Interface edits in a minibinder against a Bacillota SMI1/KNR4 family protein

The binder covered a mixed surface on its target, an SMI1/KNR4 family protein from Bacillota. Aromatic side chains from a helix and several strands offered places to pack, while acidic residues were scattered among them and through the neighbouring loops. The 63-residue minibinder met this surface with two helices and their connecting loop.

Target sequence: MNTQEIVKTIETNESIGLSEKDIADFEKEINWHFPAAYREILIAVDGGYGKIGDFYIDFWSLNDIIFYYEDIEDLDGLIPFASDGCGIAFAFDKKSEEIVSIPMDCLERNYAKIIAVNYDDFIDRLCLHKLQY

Starting binder: MPKGRKPTLKDVLAVFYAVLDEIMRENPEIKPSPNNPAFIAFVEGYREAFAELIELYKEYRKQ

Predicted structure:
Amino acid sequence: MNTQEIVKTIETNESIGLSEKDIADFEKEINWHFPAAYREILIAVDGGYGKIGDFYIDFWSLNDIIFYYEDIEDLDGLIPFASDGCGIAFAFDKKSEEIVSIPMDCLERNYAKIIAVNYDDFIDRLCLHKLQY
Amino acid sequence: MPKGRKPTLKDVLAVFYAVLDEIMRENPEIKPSPNNPAFIAFVEGYREAFAELIELYKEYRKQ
């Protein structure tokens, strides 16, 4: 699926996107940037959920991403951005650009499992029914 | 009242997801799948409760 197909899947009539500045302010604060394809989703729709391939994915709003990142001490450079609705979060790893899964009840790097080499690979694996987490 | 330190967001999440795990274990018809209407209804049903829980936590942390 391309970015526009993902946006169509998760948007509602009430969906709004973010400005470039909203995203850049957080990126500057943590000295890191979101993958380009993911940034396009945030600009088009700030949070939403739906079926991506054979998986339910709940993409969090930027405000929720920031809240979890700033409030949880043991993430150690992991940035949770989505969940499966069943207790698993998906996170960017700012140290490696990999995507990891983490149990929502144990948001700690020690419990993180590498599931994709980057965001584009994560989406490809979802769409091809090849994500294991 | 909790003994020791104040509860954190991780403590709140741990309890919430332990309850969800118990419910899904006892109700196998809620198997995770975007094609399972029972699963979709379950997730949609708890999202509002979860959002309310997070708002209560945010207010508690201000104290």
């Amino acid at each position: 699926m391309n970015t526009q197909e993902i946006v169509k899947t998760i948007e509602t009539n009430e969906s709004i996107g973010l400005s470039e500045k909203d995203i850049a302010d957080f990126e500057k604060e943590i000295n890191w940037h979101f993958p380009a394809a993911y940034r396009e989703i945030l600009i088009a729709v700030d949070g939403g959920y739906g079926k991506i391939g054979d998986f339910y994915i709940d993409f969090w709003s930027l405000n929720d991403i920031i809240f979890y990142y700033e409030d949880i001490e043991d993430l150690d450079g992991l940035i949770p951005f989505a969940s499966d609705g069943c207790g698993i979060a998906f996170a960017f790893d700012k140290k490696s650009e990999e995507i990891v899964s983490i149990p929502m009840d144990c948001l700690e790097r020690n419990y993180a499992k590498i599931i994709a080499v980057n965001y584009d690979d994560f989406i490809d694996r979802l769409c091809l029914h090849k994500l294991q987490y | 009242m909790p003994k020791g330190r104040k509860p954190t967001l991780k403590d709140v999440l741990a309890v919430f997801y332990a309850v969800l795990d118990e419910i899904m274990r006892e109700n196998p018809e809620i198997k995770p799948s975007p094609n399972n209407p029972a699963f979709i209804a379950f997730v949609e049903g708890y999202r509002e409760a979860f959002a309310e829980l997070i708002e209560l936590y945010k207010e508690y942390r201000k104290q």

All structures were predicted, and every binding outcome came from scoring those models rather than from measurement. Each trial edited the parent, meaning the best design so far, and was compared with it. Residues belong to the binder unless identified as the target's.

1. K10E/R47I/Y57I changed both helices. Lys10 had formed salt bridges with target Asp74 and Glu108, Arg47 had paired with target Asp58, and Tyr57 had rested against target Phe67. Predicted affinity decreased sharply, and no reliable bound arrangement emerged. Placing glutamate beside two acids probably created repulsion, though the other edits could also have contributed.

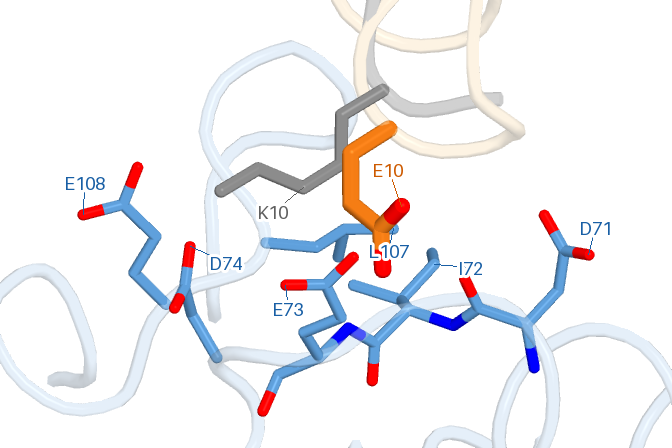
K10E near target Ile72, Asp74 and Glu108, overlaid on the parent's pose, with the old side chain gray, the new one orange and target residues blue. In every panel, a dashed line is a polar contact in that particular model; only those that persist from model to model count as bonds in the text.

2. F39I/K58E replaced two residues of the second helix, Phe39 against target Cys86 and Lys58 against target Phe67. The variant was far inferior by the score and could not be placed with confidence. Isoleucine may have covered the cysteine less well than a broad ring, and glutamate may have been unwelcome on an already acidic surface.

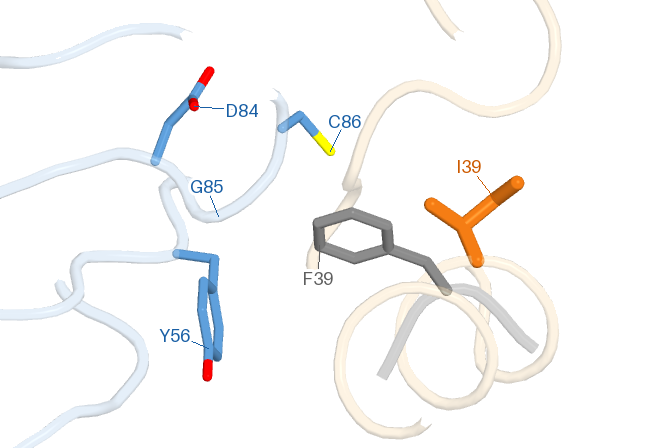
F39I beside target Tyr56, Gly85 and Cys86.

3. P34Y/V43Q altered the loop proline that lay against target Lys51, Asp54 and Phe55, along with the valine touching target Tyr56 and Gly85. The pair was expected to hurt binding. Its position on the target was uncertain, but tyrosine may have crowded the loop contact, or glutamine may have buried a polar group without a partner.

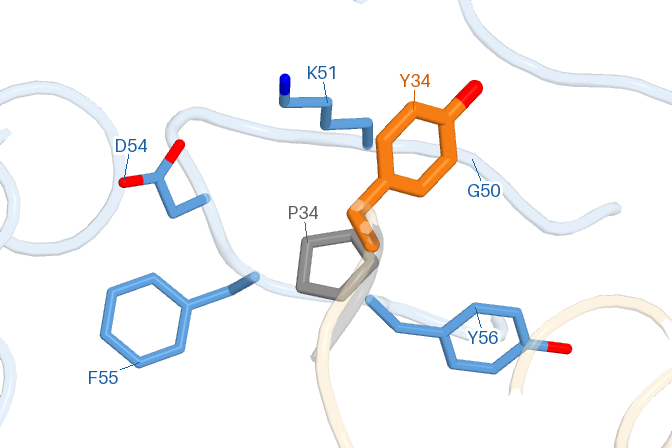
P34Y with target Lys51, Asp54 and Phe55.

4. In L9R/M24Y/P34R, the original leucine had nestled among target Phe67, Tyr68, Asp71 and Ile72. Met24 had touched target Cys86, and Pro34 the patch around target Phe55. These edits were predicted to diminish binding greatly, leaving no trustworthy model of the complex. One plausible cost was putting a charged arginine into the largely hydrophobic site of Leu9.

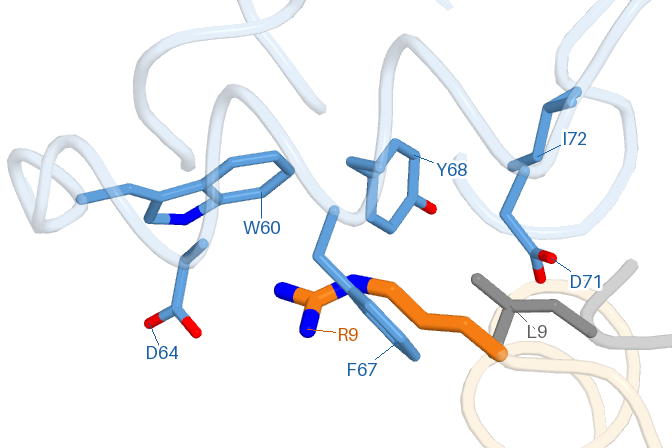
L9R among target Phe67, Tyr68, Asp71 and Ile72.

5. L9V/K10A/R47S shortened the leucine on the target's helix, the lysine paired with target Asp74 and Glu108, and the arginine paired with target Asp58. A large decrease in predicted affinity followed, with the pose unresolved. Neither alanine nor serine could have kept those salt bridges, and valine probably reached less far toward the aromatic rings.

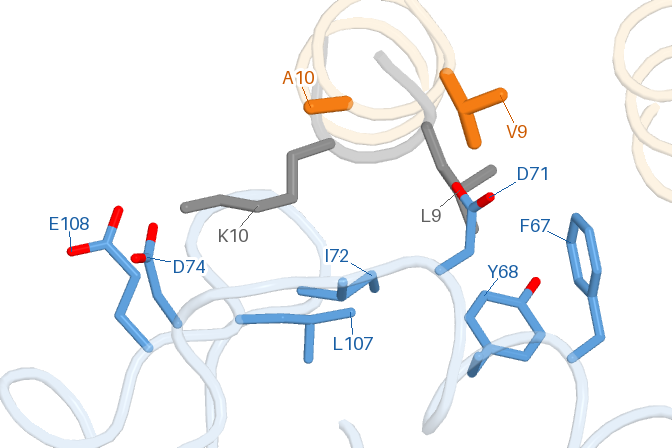
K10A and L9V on the parent's pose, with target Phe67, Tyr68, Ile72, Asp74 and Glu108.

6. K10M/V43L put an uncharged chain where Lys10 had met target Ile72, Asp74 and Glu108, and enlarged the valine against target Tyr56 and Gly85. By the score it was much inferior, and its placement was doubtful. Methionine offered length without the complementary charge, while leucine may have been too large so near the target's backbone.

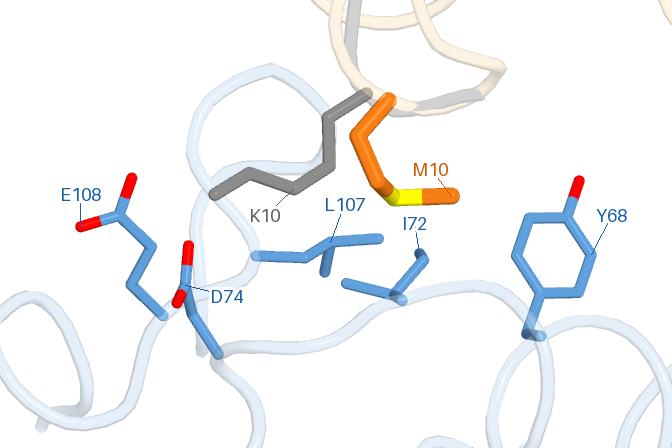
K10M overlaid on the parent's pose, near target Ile72, Asp74 and Glu108.

7. L9M/A14G edited the first helix, where Leu9 sat against target Phe67, Tyr68, Asp71 and Ile72, and Ala14 only grazed target Asp105. Predicted affinity decreased, and no dependable contacts could be read. Added flexibility was a possible cause, since methionine is more mobile than leucine and glycine tends to destabilize helices.

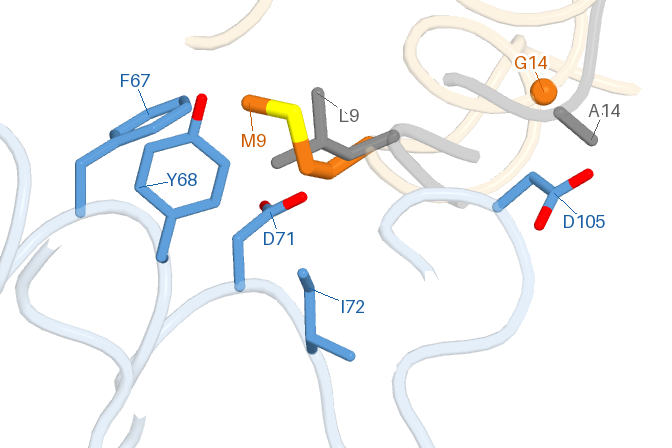
L9M and A14G with target Phe67, Tyr68, Ile72 and Asp105.

8. Y17N/I40T/Y57H introduced smaller, polar residues. Tyr17 had covered target Gly87 and Met104, Ile40 had met target Tyr56, and Tyr57 had leaned on target Phe67. The combination was expected to hurt binding badly and gave no convincing pose. Reduced hydrophobic contact at several separate patches was a likely explanation.

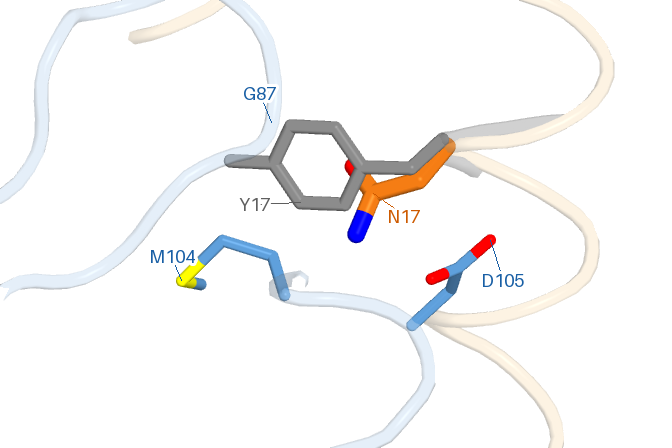
Y17N on the parent's pose, beside target Gly87, Met104 and Asp105.

9. Y17E/Y46Q exchanged two tyrosines, one lying over target Gly87 and Met104 and the other hydrogen-bonded to the backbone of target Gly85. Predicted affinity fell steeply, and the bound geometry was uncertain. Beyond the loss of both rings, glutamate at position 17 may have been repelled by nearby target Asp105.

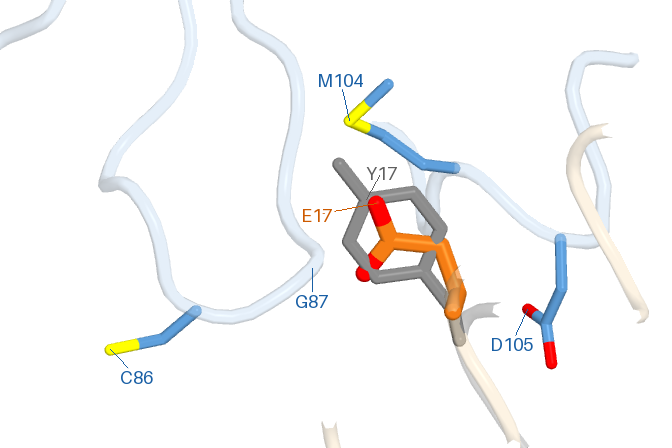
Y17E near target Gly87, Met104 and Asp105.

10. L9V/A14G/F50Y trimmed the leucine on the target's helix and changed two marginal contacts, Ala14 with target Asp105 and Phe50 with target Tyr68. It scored as far inferior, without a credible pose. Every variant that replaced Leu9 had fared poorly, which suggested that leucine's shape suited the site, although each had carried other edits too.

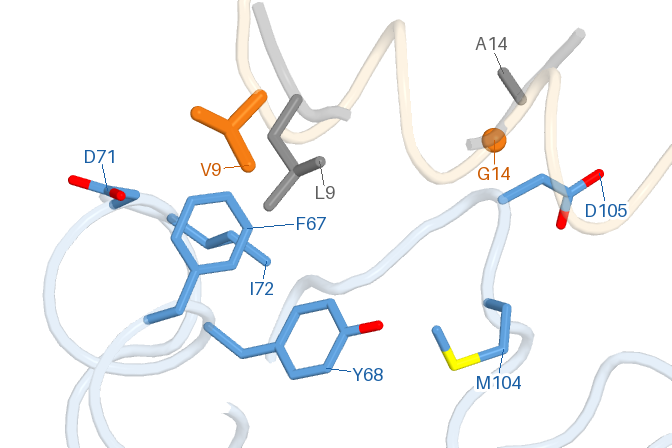
L9V and A14G with target Phe67, Tyr68, Ile72 and Asp105.

11. L13P/A14I/K58R changed Leu13 against target Tyr68, Ala14 at the edge of target Asp105, and Lys58 against target Phe67. The set was predicted to diminish binding severely, so the starting design remained the parent. No reliable complex was available to inspect, but proline, which lacks a backbone amide hydrogen, probably disrupted the first helix.

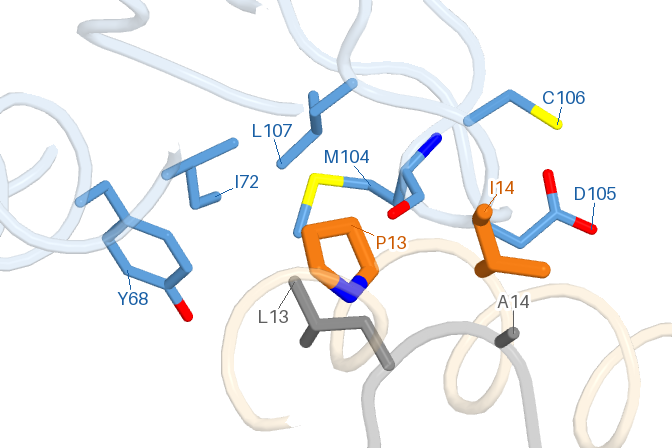
L13P and A14I overlaid on the parent's pose, with target Tyr68, Met104 and Asp105.

12. E44I/Y57F replaced a glutamate that scarcely reached target Tyr49 and removed the hydroxyl from the tyrosine on target Phe67. Predicted affinity increased greatly, and this variant became the parent. Ile44 now packed against target Tyr49, while Phe57 kept the contact with target Phe67. Elsewhere, Leu20 took over from Met24 at target Cys86 and Phe50 settled against target Tyr68. Lys10 lost contact with target Ile72, and Tyr46 lost its hydrogen bond to target Gly85. A hydrophobic partner probably suited target Tyr49 better than an acid, though the two edits were not tested apart.

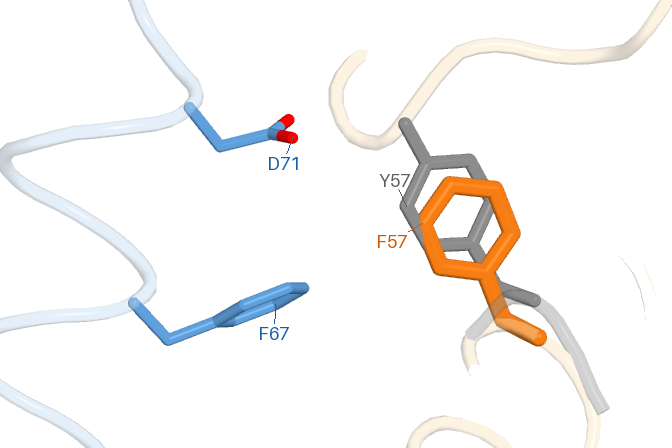
Y57F beside target Phe67 and Asp71.

13. I44L/K58F swapped the isoleucine on target Tyr49 for its isomer and put a ring in place of the lysine on target Phe67. The result was far inferior by the score, with no well-defined pose. Leucine's different branching may have fitted poorly, or removing a positive charge near target Asp64 may have been costly.

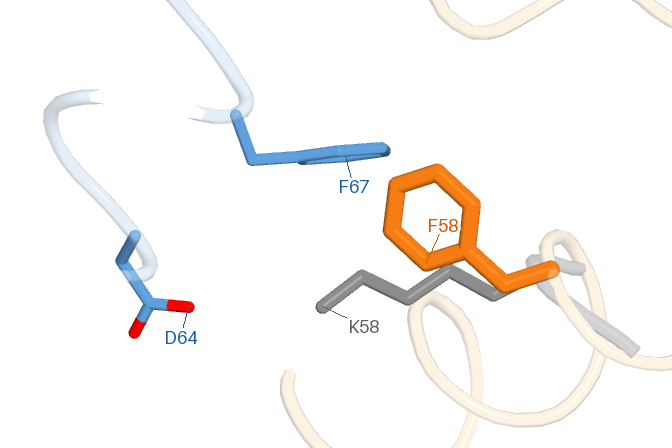
K58F on the parent's pose, near target Asp64 and Phe67.

14. P34A/I40L/I54L edited the proline against target Lys51, Asp54 and Phe55, plus two isoleucines. In this parent, Ile40 only brushed target Tyr56, as Ile54 did target Phe67 and Tyr68. The edits were predicted to boost binding and were carried forward. Ala34 kept the loop's packing and added a backbone-to-backbone hydrogen bond with target Asp54, to which Asn35 also bonded. Leu54 packed against target Phe67, while Leu40 remained peripheral. Target Asp64 gained a salt bridge with Lys58 but also had the like-charged Glu55 nearby. Replacing proline freed a backbone amide, which may have helped the loop engage, although the leucines could have shared the credit.

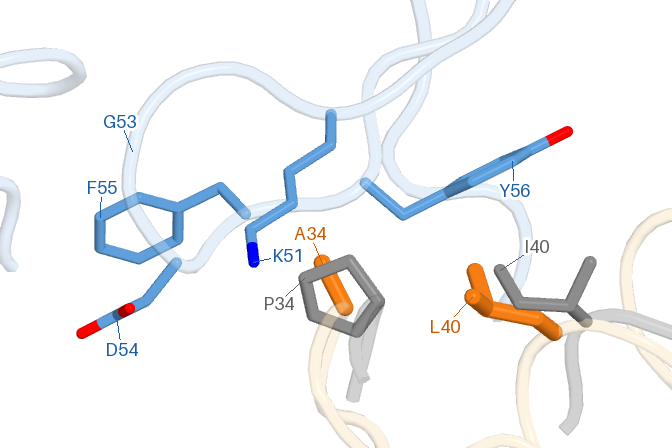
P34A and I40L with target Lys51, Asp54, Phe55 and Tyr56.

15. Y17K/K58N replaced the ring over target Gly87 and Met104 and the lysine that met target Asp64 and Phe67. Predicted affinity decreased. Lys17 touched target Gly87 and Asp105 but missed the methionine, and Asn58 stayed against target Phe67 without the salt bridge. Leu54 also slipped off that ring. The lost packing and charge pairing apparently outweighed any relief from Glu55 no longer lying near target Asp64.

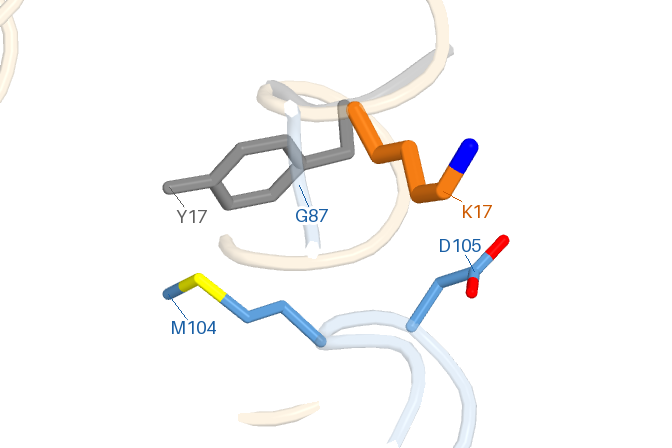
Y17K beside target Gly87, Met104 and Asp105.

16. A14K/F57Y lengthened the alanine that skimmed target Asp105 and returned the hydroxyl to the ring on target Phe67. Predicted affinity was essentially unchanged, and the parent was kept. Lys14 packed against target Asp105, and Tyr57 still met target Phe67. Either both edits were close to neutral or their effects cancelled.

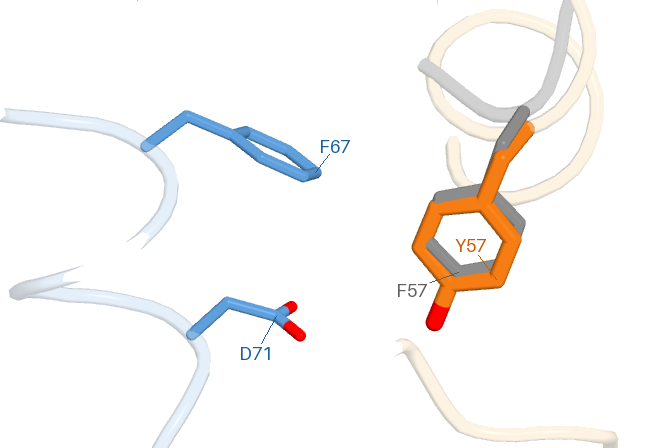
F57Y next to target Phe67 and Asp71.

17. N35D/R47S changed the loop asparagine hydrogen-bonded to target Lys51 and Asp54, and the arginine that lay along target Tyr49 while pairing with target Asp58. This variant was inferior by the score. Asp35 formed a salt bridge with target Lys51 but lacked the bond to target Asp54, and Ile44 gained contact with target Tyr56. Ser47 hardly reached the surface. The new contacts probably could not make up for arginine's combination of reach and charge, though Asp35 may have carried its own cost.

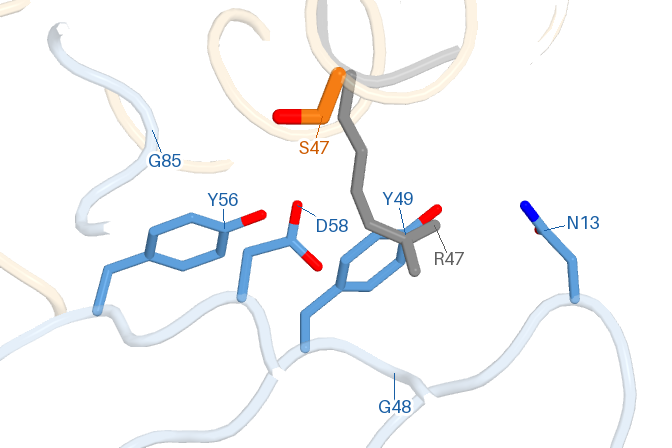
R47S with target Tyr49, Tyr56, Asp58 and Gly85.

18. A14K/F50L altered two residues with only glancing contacts in the parent, Ala14 by target Asp105 and Phe50 by target Tyr68. The pair was expected to help binding and was retained. Lys14 lay against target Asp105 without a salt bridge, and Leu50 stayed marginal. Leu54 shifted from target Phe67 to target Tyr68, Leu13 left that tyrosine, and Glu55 was no longer close to target Asp64. Because A14K had brought no net gain alongside F57Y, the benefit may have come from repacking around the smaller Leu50, or from a lysine effect that Tyr57 had masked.

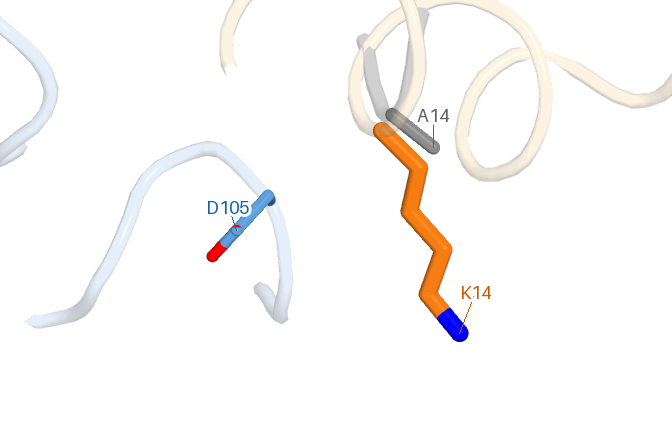
A14K beside target Asp105.

The best design overall came from trial 18. It carried A14K/P34A/I40L/E44I/F50L/I54L/Y57F, was far superior to the start by the score, and had a confidently predicted interface.

Final binder: MPKGRKPTLKDVLKVFYAVLDEIMRENPEIKPSANNPAFLAFVIGYREALAELLELFKEYRKQ

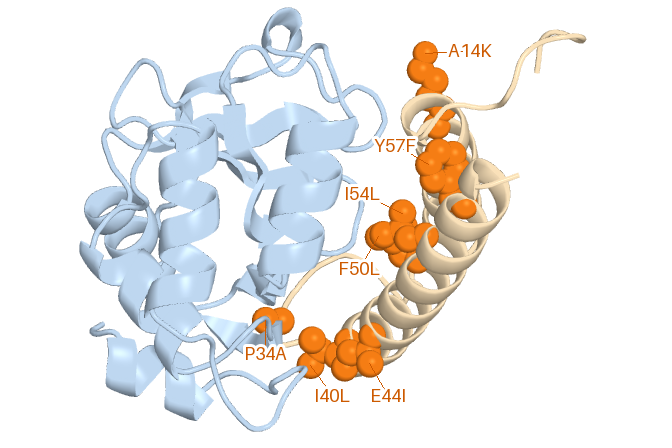
The whole final complex, with the target pale blue, the binder pale orange and side chains that differ from the start shown as orange spheres.

The predictions favored well-fitted hydrophobic side chains over the target's aromatic patches. Leu9, Leu54 and Phe57 covered the helix bearing target Phe67 and Tyr68. Phe39, Leu40 and Val43 gathered at target Tyr56, with Ile44 on target Tyr49. Along the target's loops, Leu13 and the ring of Tyr17 met target Met104, while Leu20 and Pro32 met target Cys86.

Around that packing, the models favored long, positively charged side chains facing acids: Lys10 at target Asp74 and Glu108, Arg47 at target Asp58, Arg61 at target Asp71 and, less certainly, Lys14 at target Asp105. Lys58 was also retained, against target Phe67. In the binder's loop, the preferred design combined a small residue capable of backbone hydrogen bonding at position 34 with a neutral amide at position 35.

Since edits always came in groups, these preferences remained inferences. The predictions argued against removing the charges at positions 10 and 47, replacing Leu9 or Tyr17, enlarging positions 34 and 43, adding acids beside the target's own, and putting proline or glycine within the first helix.